User: I want to learn what suits one face of a nuclear transport factor 2 family protein from Streptomyces, where arginine-bearing helices lie beside a strand that a binder can pair with. A 68-residue minibinder covers that face. Here are the two chains.
Target: MTTSARDTLSEFMTRIGDPATARQAFELVAEDFVANEPASLPYRGQHHGPRGLRGLLRQVNELFALSIESVRVTDAGPDRALADVGIRLASRTTGKELSTRVLELYRVRDGKLVELDVFYQDTHALVALLDEGGR
Starting binder: GKVVAERTGTLDGEPFRARAEFDDPGLRRIIAESDDPEEARDMFWIFASNVPAAEVPEAVEQLERLLA

Co-folded model of the target and the binder:
């Protein structure tokens, strides 16, 4: 019996959302894991392994106060799962706020996350949260 | 004052709630549960999501004092 990609991602989301289990969420992340973030964001590019993912999550929370309003995990193929995340972000530097969605496409191998591609509904709007001039 | 971060929402339609306290006992717990100071800093920020900007310097200062 093999754990599905959806089940692996659901377990990761369950663990990372609770301070009591959050450290153990990274046990579900492969050493060769890669997260890919959009080019227009300060945390753009690749983040490697469990340590890279932990650092990425830190960077995002350093920039924004996040309210994760909803997470829906769906099957996206034999080795893939999708997290559809509703979030509210408040910039810690400008105070600007945005409610938006982000799609996180994961690939799973042997019960561990190996790849994450992040797709924000509107990256321009995120960049604008960090800009004092406003656009 | 007590600095608290709280997360509420839904996971696949089921409500969830998680709370992290950044008072002295809460910060000591984060440090004690972490393998090293950098992990402790990472875990702090991951759960600082609702900490108001005005309170962040105090919580960060306290965390760094305890790590020293």
């Amino acid at each position: 019996m093999t754990t599905s990609a959806r089940d692996t991602l659901s377990e990761f989301m369950t663990r990372i959302g609770d301070p009591a289990t959050a450290r153990q969420a990274f046990e579900l992340v492969a050493e060769d894991f890669v997260a890919n973030e959009p080019a227009s964001l300060p945390y753009r590019g690749q983040h490697h392994g469990p340590r890279g993912l932990r650092g990425l999550l830190r960077q995002v929370n350093e920039l924004f106060a996040l309210s994760i309003e909803s997470v829906r995990v769906t099957d996206a193929g034999p080795d893939r799962a999708l997290a559809d995340v509703g979030i509210r972000l408040a910039s810690r530097t400008t105070g600007k706020e945005l409610s938006t969605r982000v799609l996180e496409l994961y690939r799973v191998r042997d019960g561990k996350l190996v790849e994450l591609d992040v797709f924000y509904q509107d990256t321009h709007a995120l960049v604008a949260l960090l800009d004092e001039g406003g656009r | 004052g007590k600095v608290v971060a709280e997360r509420t929402g839904t996971l696949d339609g089921e409500p969830f709630r998680a709370r992290a306290e950044f008072d002295d006992p809460g910060l000591r717990r984060i440090i004690a549960e972490s393998d090293d100071p950098e992990e402790a800093r990472d875990m702090f920020w991951i759960f600082a999501s609702n900490v108001p900007a005005a309170e962040v310097p105090e919580a960060v200062e306290q965390l760094e004092r305890l790590l020293a």
What holds them together at the outset?

Advisor: Three kinds of contact. The binder's T10 and D12 pair backbone to backbone with the target strand around V71. Acids on the binder's helices, such as E38, E39 and D42, form salt bridges with the target's R23, R54 and R58. Between them, L11, M43, W45, I46 and F47 pack on the target, and the loop from S49 to V51 hydrogen-bonds with L66, S67 and R92. Every verdict on binding here rests on a modelled interface score, and the structures are predicted too; nothing is measured.

User: Take D42→F. On the binder's helix 2, D42 packs on the target's R54 and R58 and forms salt bridges with both. How does phenylalanine fare?

Advisor: This design is a far poorer predicted binder than the running best, which remains the starting design. The model settles on no reliable pose, so there are no new contacts to read. Charge is a likely reason: phenylalanine cannot form aspartate's salt bridges with two arginines.

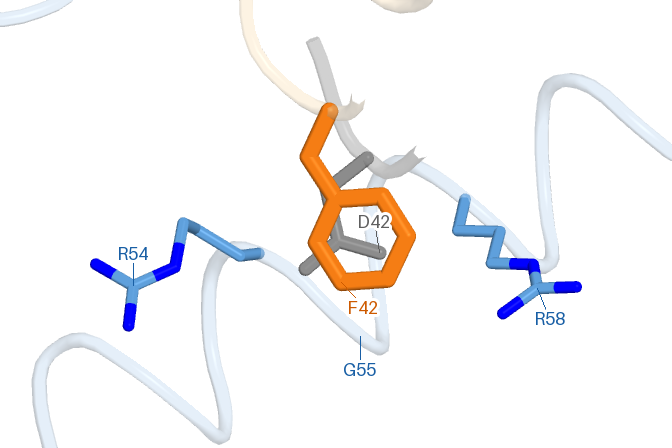
D42→F on the binder, old side chain gray and new one orange, with the target's R54, G55 and R58 in blue. Here and below, any dashes link polar atoms that lie close in one sampled model; the description keeps to bonds found in a majority of the models.

User: What about L11→Y/E33→M/E39→M? L11, on strand 1, packs on the target's M13 and V71. E33, on helix 1, hydrogen-bonds to R23 through its backbone, while E39, on helix 2, has a salt bridge with R23 and packs on R54.

Advisor: It ranks far worse, and the running best stands. Again the binder cannot be placed with confidence. Replacing two acids near R23 with neutral methionines probably costs favorable charge, though the tyrosine arrives with them and no single substitution can be blamed.

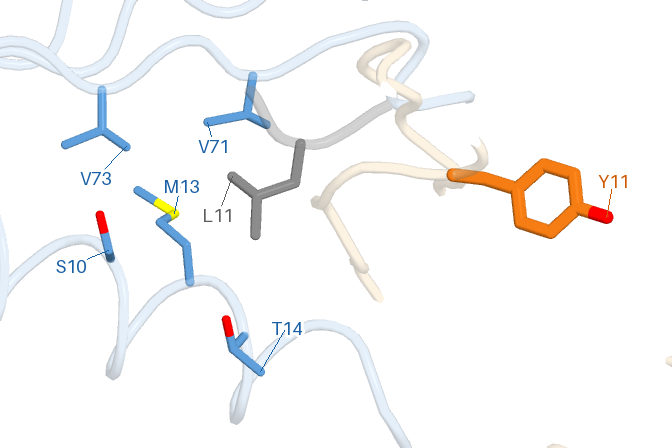
L11→Y on the binder, the variant laid onto the earlier design's pose, near the target's M13, T14 and V71.

User: Next, R7→K/D12→H/S34→P. R7 only grazes the target's I16 and N61, and S34 has a similarly light touch on R23. D12, in a loop, pairs with V71 through its backbone and reaches the backbone of V73 with its side chain.

Advisor: This design is predicted to bind far more weakly, so nothing is carried forward. No trustworthy docking emerges. D12 has the most contacts to lose, and histidine differs from it in both size and charge, but the three substitutions cannot be separated.

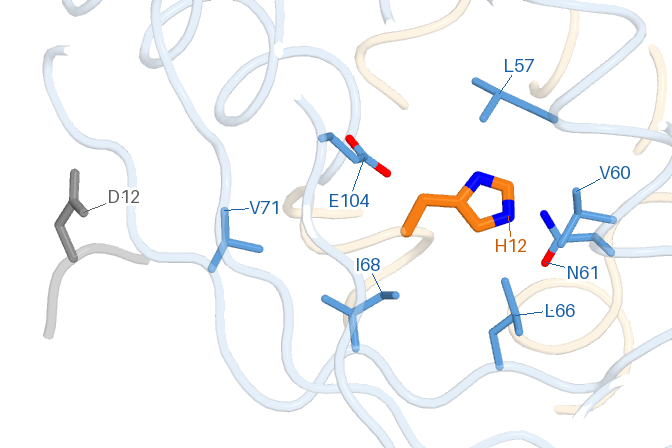
D12→H on the binder, the variant laid onto the earlier design's pose, near the target's N61, L66, I68 and V71.

User: And R19→Y/D42→A/F47→D? R19 lightly brushes the target's P19. D42 still bridges R54 and R58, and F47 packs on D18, P19 and A22.

Advisor: It is a far poorer predicted binder, and the running best is unchanged. The predicted complex is too uncertain to list contacts. One plausible factor is that F47→D puts a charge where an aromatic ring had packed, beside the target's own acidic D18. Alanine also removes the charge at 42, so the blame stays shared.

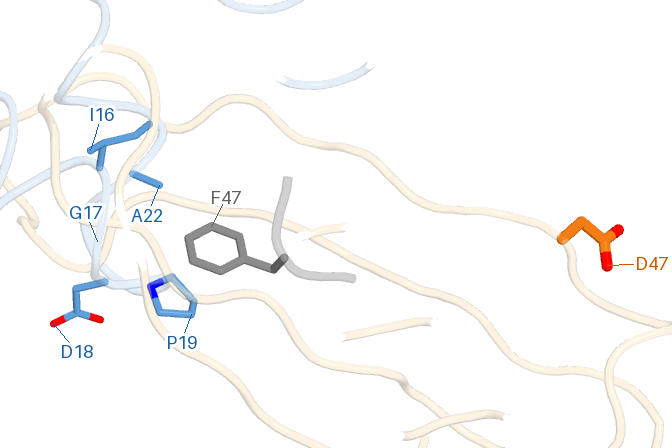
F47→D on the binder, the variant laid onto the earlier design's pose, near the target's G17, D18, P19 and A22.

User: Now a single substitution, A48→W. A48 is a small residue on helix 2 whose backbone hydrogen-bonds to the target's R92.

Advisor: This design ranks worse, by a plain rather than a large margin, and is set aside. W48 makes no lasting contact with the target, and the bond to R92 is gone. The likely reason is size: the large ring seems to find no place here.

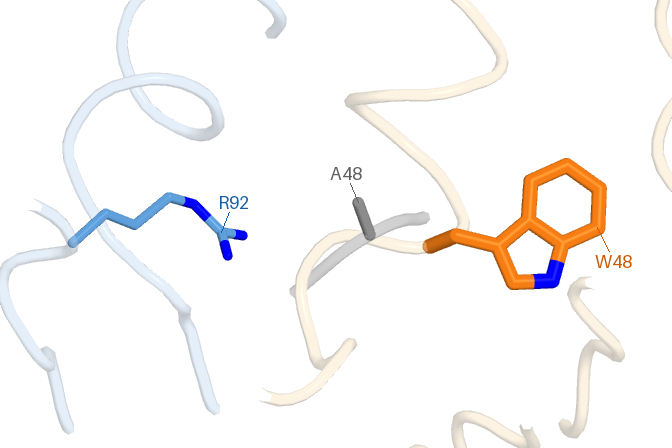
A48→W on the binder, near the target's R92.

User: Consider L11→K/D36→F/D42→E. L11 packs on the target's M13 and V71, D36 has a salt bridge with R51, and D42 has its pair with R54 and R58.

Advisor: It is predicted to bind far more weakly, and the running best holds. The pose is not dependable. Glutamate keeps the charge at 42, so lost charge there cannot be the explanation. Lysine in place of a greasy leucine is a reasonable suspect, but the set does not isolate it.

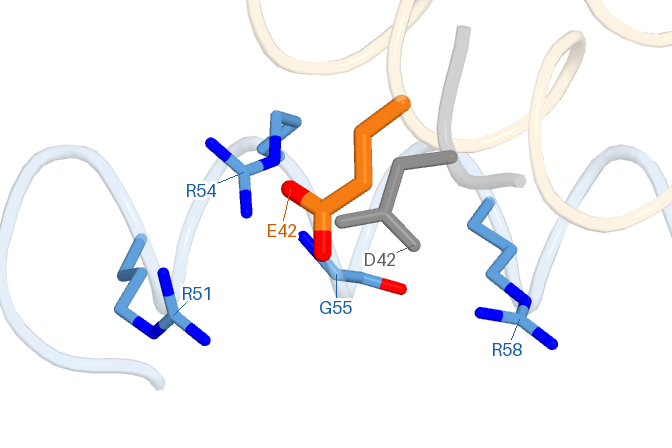
D42→E on the binder, the variant laid onto the earlier design's pose, near the target's R51, R54 and R58.

User: How about M43→F/A48→L/N50→P? M43 packs on the target's A22 and R23, A48 uses its backbone to bond with R92, and N50 hydrogen-bonds to S67.

Advisor: This design ranks far worse and is dropped. The prediction offers no firm placement. Proline lacks asparagine's polar side chain, which may matter next to S67, but this result says little about any one of the three.

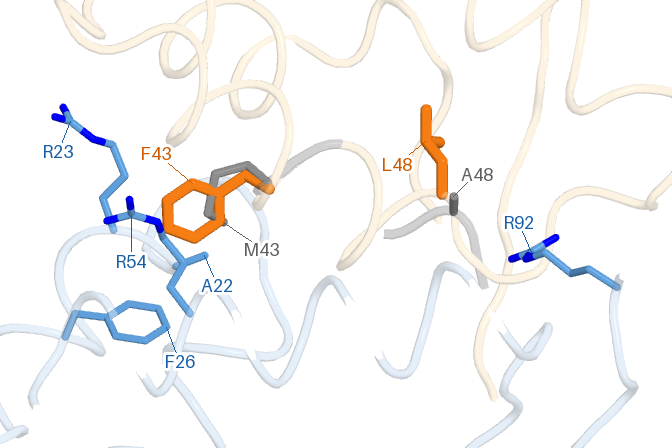
M43→F and A48→L on the binder, near the target's A22, R23, F26, R54 and R92.

User: Then D12→N alone. D12 has its backbone pairing with the target's V71 and its side-chain bond to the backbone of V73.

Advisor: It is a better predicted binder and becomes the running best, so N12 is carried forward. Both earlier interactions persist, and N12 adds a hydrogen bond to the target's S10. That extra polar contact probably helps; asparagine is nearly the same size as aspartate but uncharged.

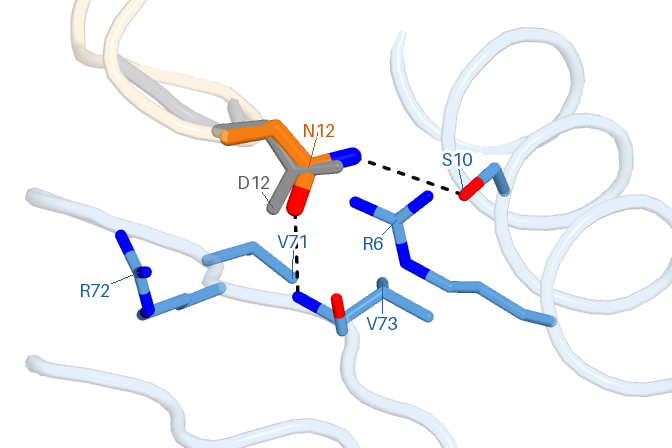
D12→N on the binder, near the target's S10, V71, R72 and V73.

User: Starting from that design, try G9→Y/M43→F/A53→T. G9, on strand 1, barely meets the target's I68 and E69. M43 packs on A22 and R23, and A53, on helix 3, has no lasting contact.

Advisor: This design is predicted to bind far more tightly and is the new running best, with all three substitutions kept. Y9 packs on the target's I68, E69 and V71; F43 covers A22, R23, F26 and R54; T53 hydrogen-bonds to R92 and packs on it. Elsewhere, R7 gains a bond to the backbone of G17, while T10 loses its pairing with E69. The added aromatic surface likely contributes, but the credit belongs to the group.

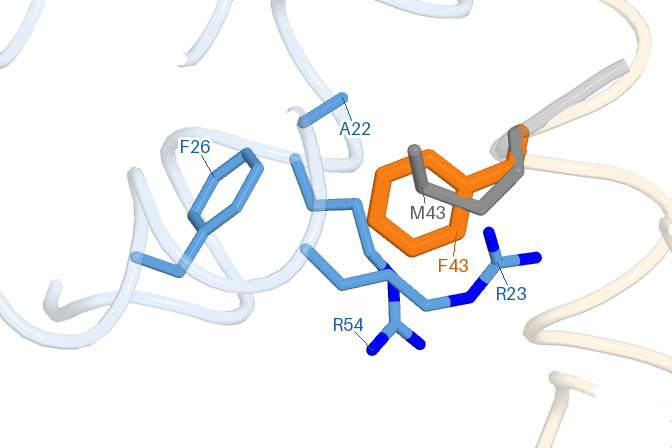
M43→F on the binder, near the target's A22, R23, F26 and R54.

User: From there, E33→R/E39→Q/N50→Y. E33 now also packs on the target's R23 and forms a salt bridge with it. E39 has its own salt bridge with R23 and packs on R54. N50 pairs with L66 through its backbone and packs on S67.

Advisor: It is a far poorer predicted binder, and the running best stays. The model no longer docks it convincingly. Arginine at 33 would set like charge against the target's R23, a probable penalty, though the other two substitutions may share in it.

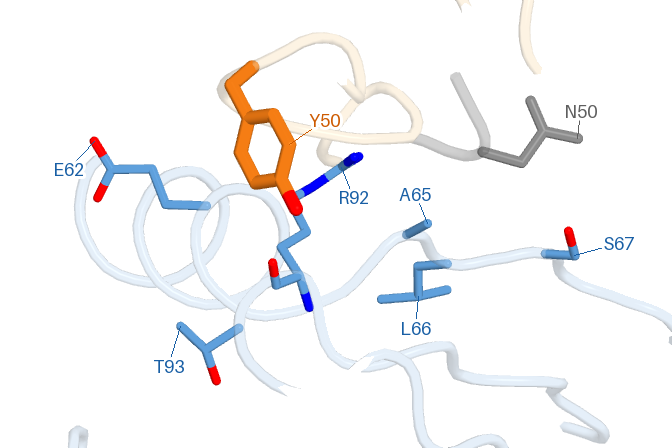
N50→Y on the binder, the variant laid onto the earlier design's pose, near the target's L66, S67 and R92.

User: What of S34→Y/F47→Y/N50→Q? S34 hydrogen-bonds to the target's R23, F47 packs on P19 and A22, and N50 has its contacts with L66 and S67.

Advisor: This design ranks far worse and is not kept. Yet much of the interface survives: Y47 still packs and even bonds to the backbone of I16, and Q50 still touches L66 and S67. Y34 packs on R23 without the hydrogen bond, and E33 loses its salt bridge there. Weaker polar contact with R23 may contribute, but the contacts don't account for so large a drop.

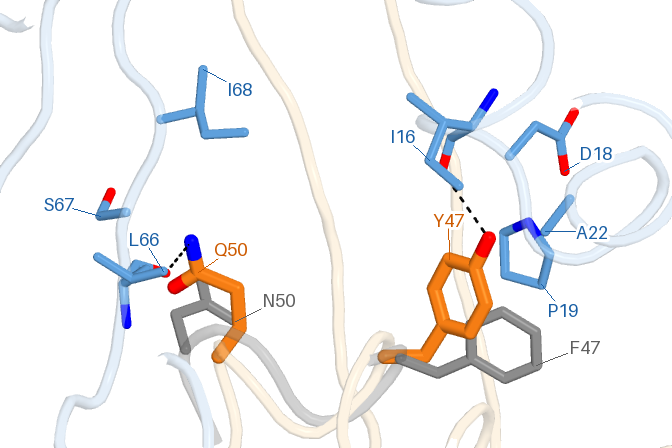
F47→Y and N50→Q on the binder, near the target's I16, D18, P19, A22, L66 and S67.

User: Another single substitution: T10→R. T10 sits on strand 1, paired with the target's V71 through its backbone.

Advisor: It is predicted to bind far more weakly, so T10 remains. The pairing with V71 survives, but R7 loses its bond to the backbone of G17 and I30 loses its backbone bond to R23. Other contacts appear, including N12 packing on V73. Arginine's bulk and charge may fit poorly here, though the contacts alone don't settle why.

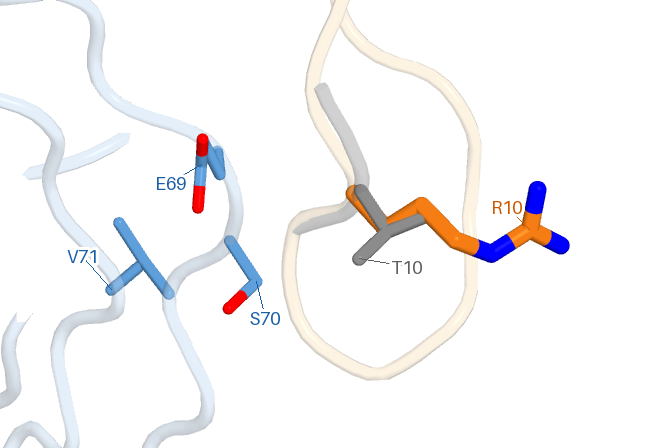
T10→R on the binder, near the target's E69, S70 and V71.

User: And T10→H/E33→Y/E38→Q? T10 has that same backbone pairing, E33 has its salt bridge with the target's R23, and E38, on helix 2, has one with R58.

Advisor: This design ranks far worse, leaving the running best in place. H10 keeps the strand pairing, Y33 finds no stable partner, and Q38 has a hydrogen bond to R58 instead of a salt bridge. Losing two negative charges opposite arginines is a likely cost, with histidine's share unknown.

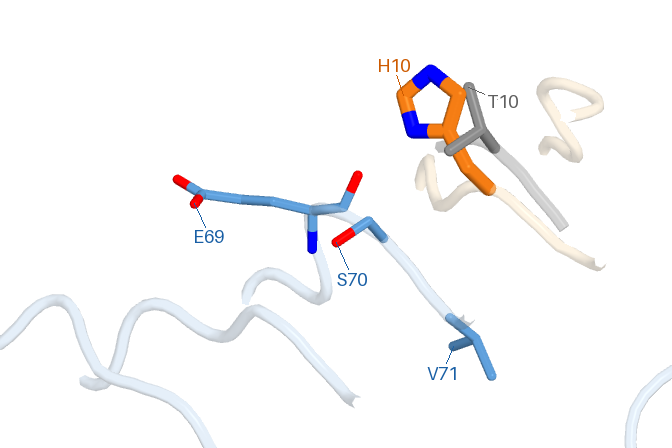
T10→H on the binder, near the target's E69, S70 and V71.

User: Try Y9→M/T10→Y/N12→Y, all at the strand end. Y9 packs on the target's I68, E69 and V71, T10 pairs with V71, and N12 bonds with S10, V71 and V73.

Advisor: It is a far poorer predicted binder and goes no further. The whole pose shifts. M9 packs only on V71, Y10 holds nothing steadily, and Y12 just skims G17. The bulky tyrosines probably disturb the strand pairing, but which one matters is unresolved.

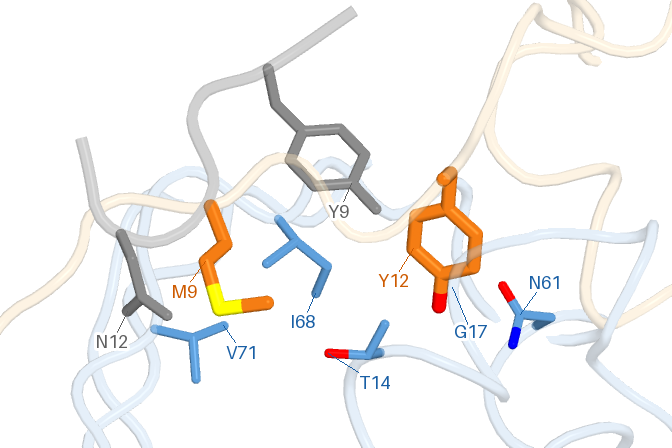
Y9→M and N12→Y on the binder, the old binder laid onto the new pose, near the target's T14, G17, I68 and V71.

User: Next, Y9→L/S34→H/D42→I. Y9 has its packing on I68, E69 and V71, S34 its hydrogen bond to the target's R23, and D42 its salt bridges with R54 and R58.

Advisor: This design is predicted to bind far more weakly, and the running best is retained. No believable pose comes out. Isoleucine cannot offer D42's charge to the two arginines, which probably hurts, although the other substitutions may add to the loss.

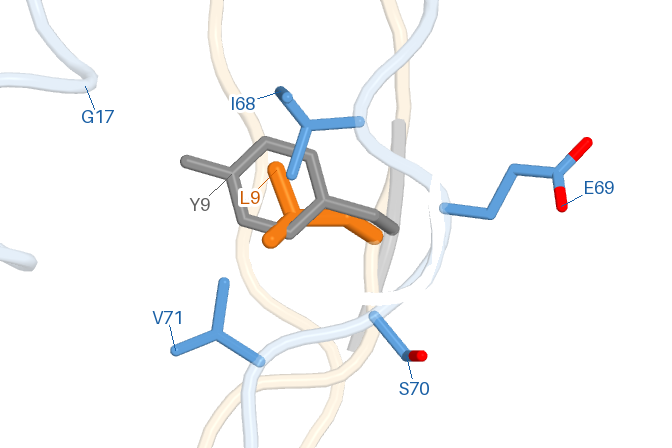
Y9→L on the binder, near the target's I68, E69, S70 and V71.

User: And E33→F/E38→D/F43→L? E33 bonds with the target's R23, E38 forms its salt bridge with R58, and F43 packs on A22, R23, F26 and R54.

Advisor: It ranks far worse, so the running best is untouched. F33 has no steady contact, D38 only grazes R51 and R54, and L43 packs on R23 alone. Aspartate keeps the charge but is shorter than glutamate, which may explain the lost bridge to R58. The smaller leucine also covers less, so the loss has several possible sources.

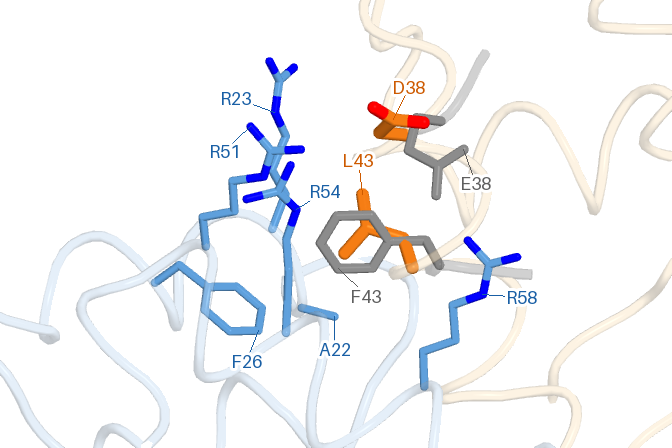
F43→L and E38→D on the binder, near the target's A22, R23, F26, R54 and R58.

User: Which design leads overall, then?

Advisor: The one carrying G9→Y/D12→N/M43→F/A53→T. It is a far better predicted binder than the starting design, with a confidently modelled interface.
Final binder: GKVVAERTYTLNGEPFRARAEFDDPGLRRIIAESDDPEEARDFFWIFASNVPTAEVPEAVEQLERLLA

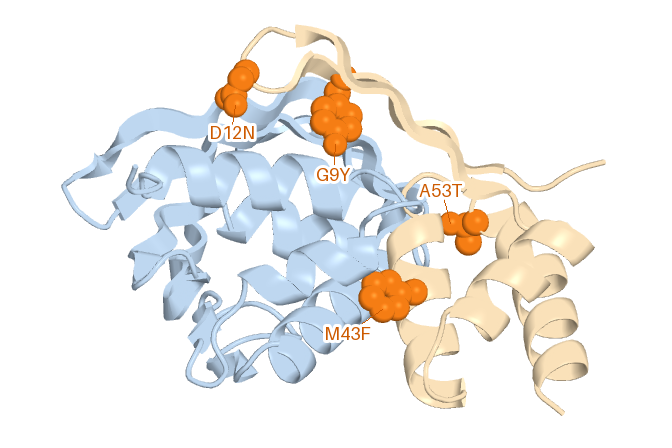
The whole final complex, target pale blue and binder pale orange, with the substituted side chains Y9, N12, F43 and T53 as orange spheres.

User: So what does this target want from a binder?

Advisor: The predictions favor acids facing its arginines: E33 and E39 toward R23, E38 toward R58, and D42 between R54 and R58. Only D42→F shows a loss by itself; the other replacements at these four positions all lost in groups. Charge may not be enough, since D42→E and E38→D sat in losing groups too.

Along the strand, they favor a compact T10, since T10→R alone fares far worse, and a small polar N12, the one gain seen in isolation. An aromatic Y9 looks useful over I68 and V71, as does F43 over A22 and F26, but both arrived together with T53, which contacts R92. F43 had also appeared in an earlier losing group, so its neighbors matter.

L11 and F47 supply greasy packing, and charged replacements at either sat in losing groups. N50 serves the loop beside L66 and S67, and none of its replacements came with a gain. What to avoid, on this evidence, is a bulky ring at 48, positive charge facing R23, and large side chains at 10 or 12. The grouped results remain hints until each substitution is tried alone.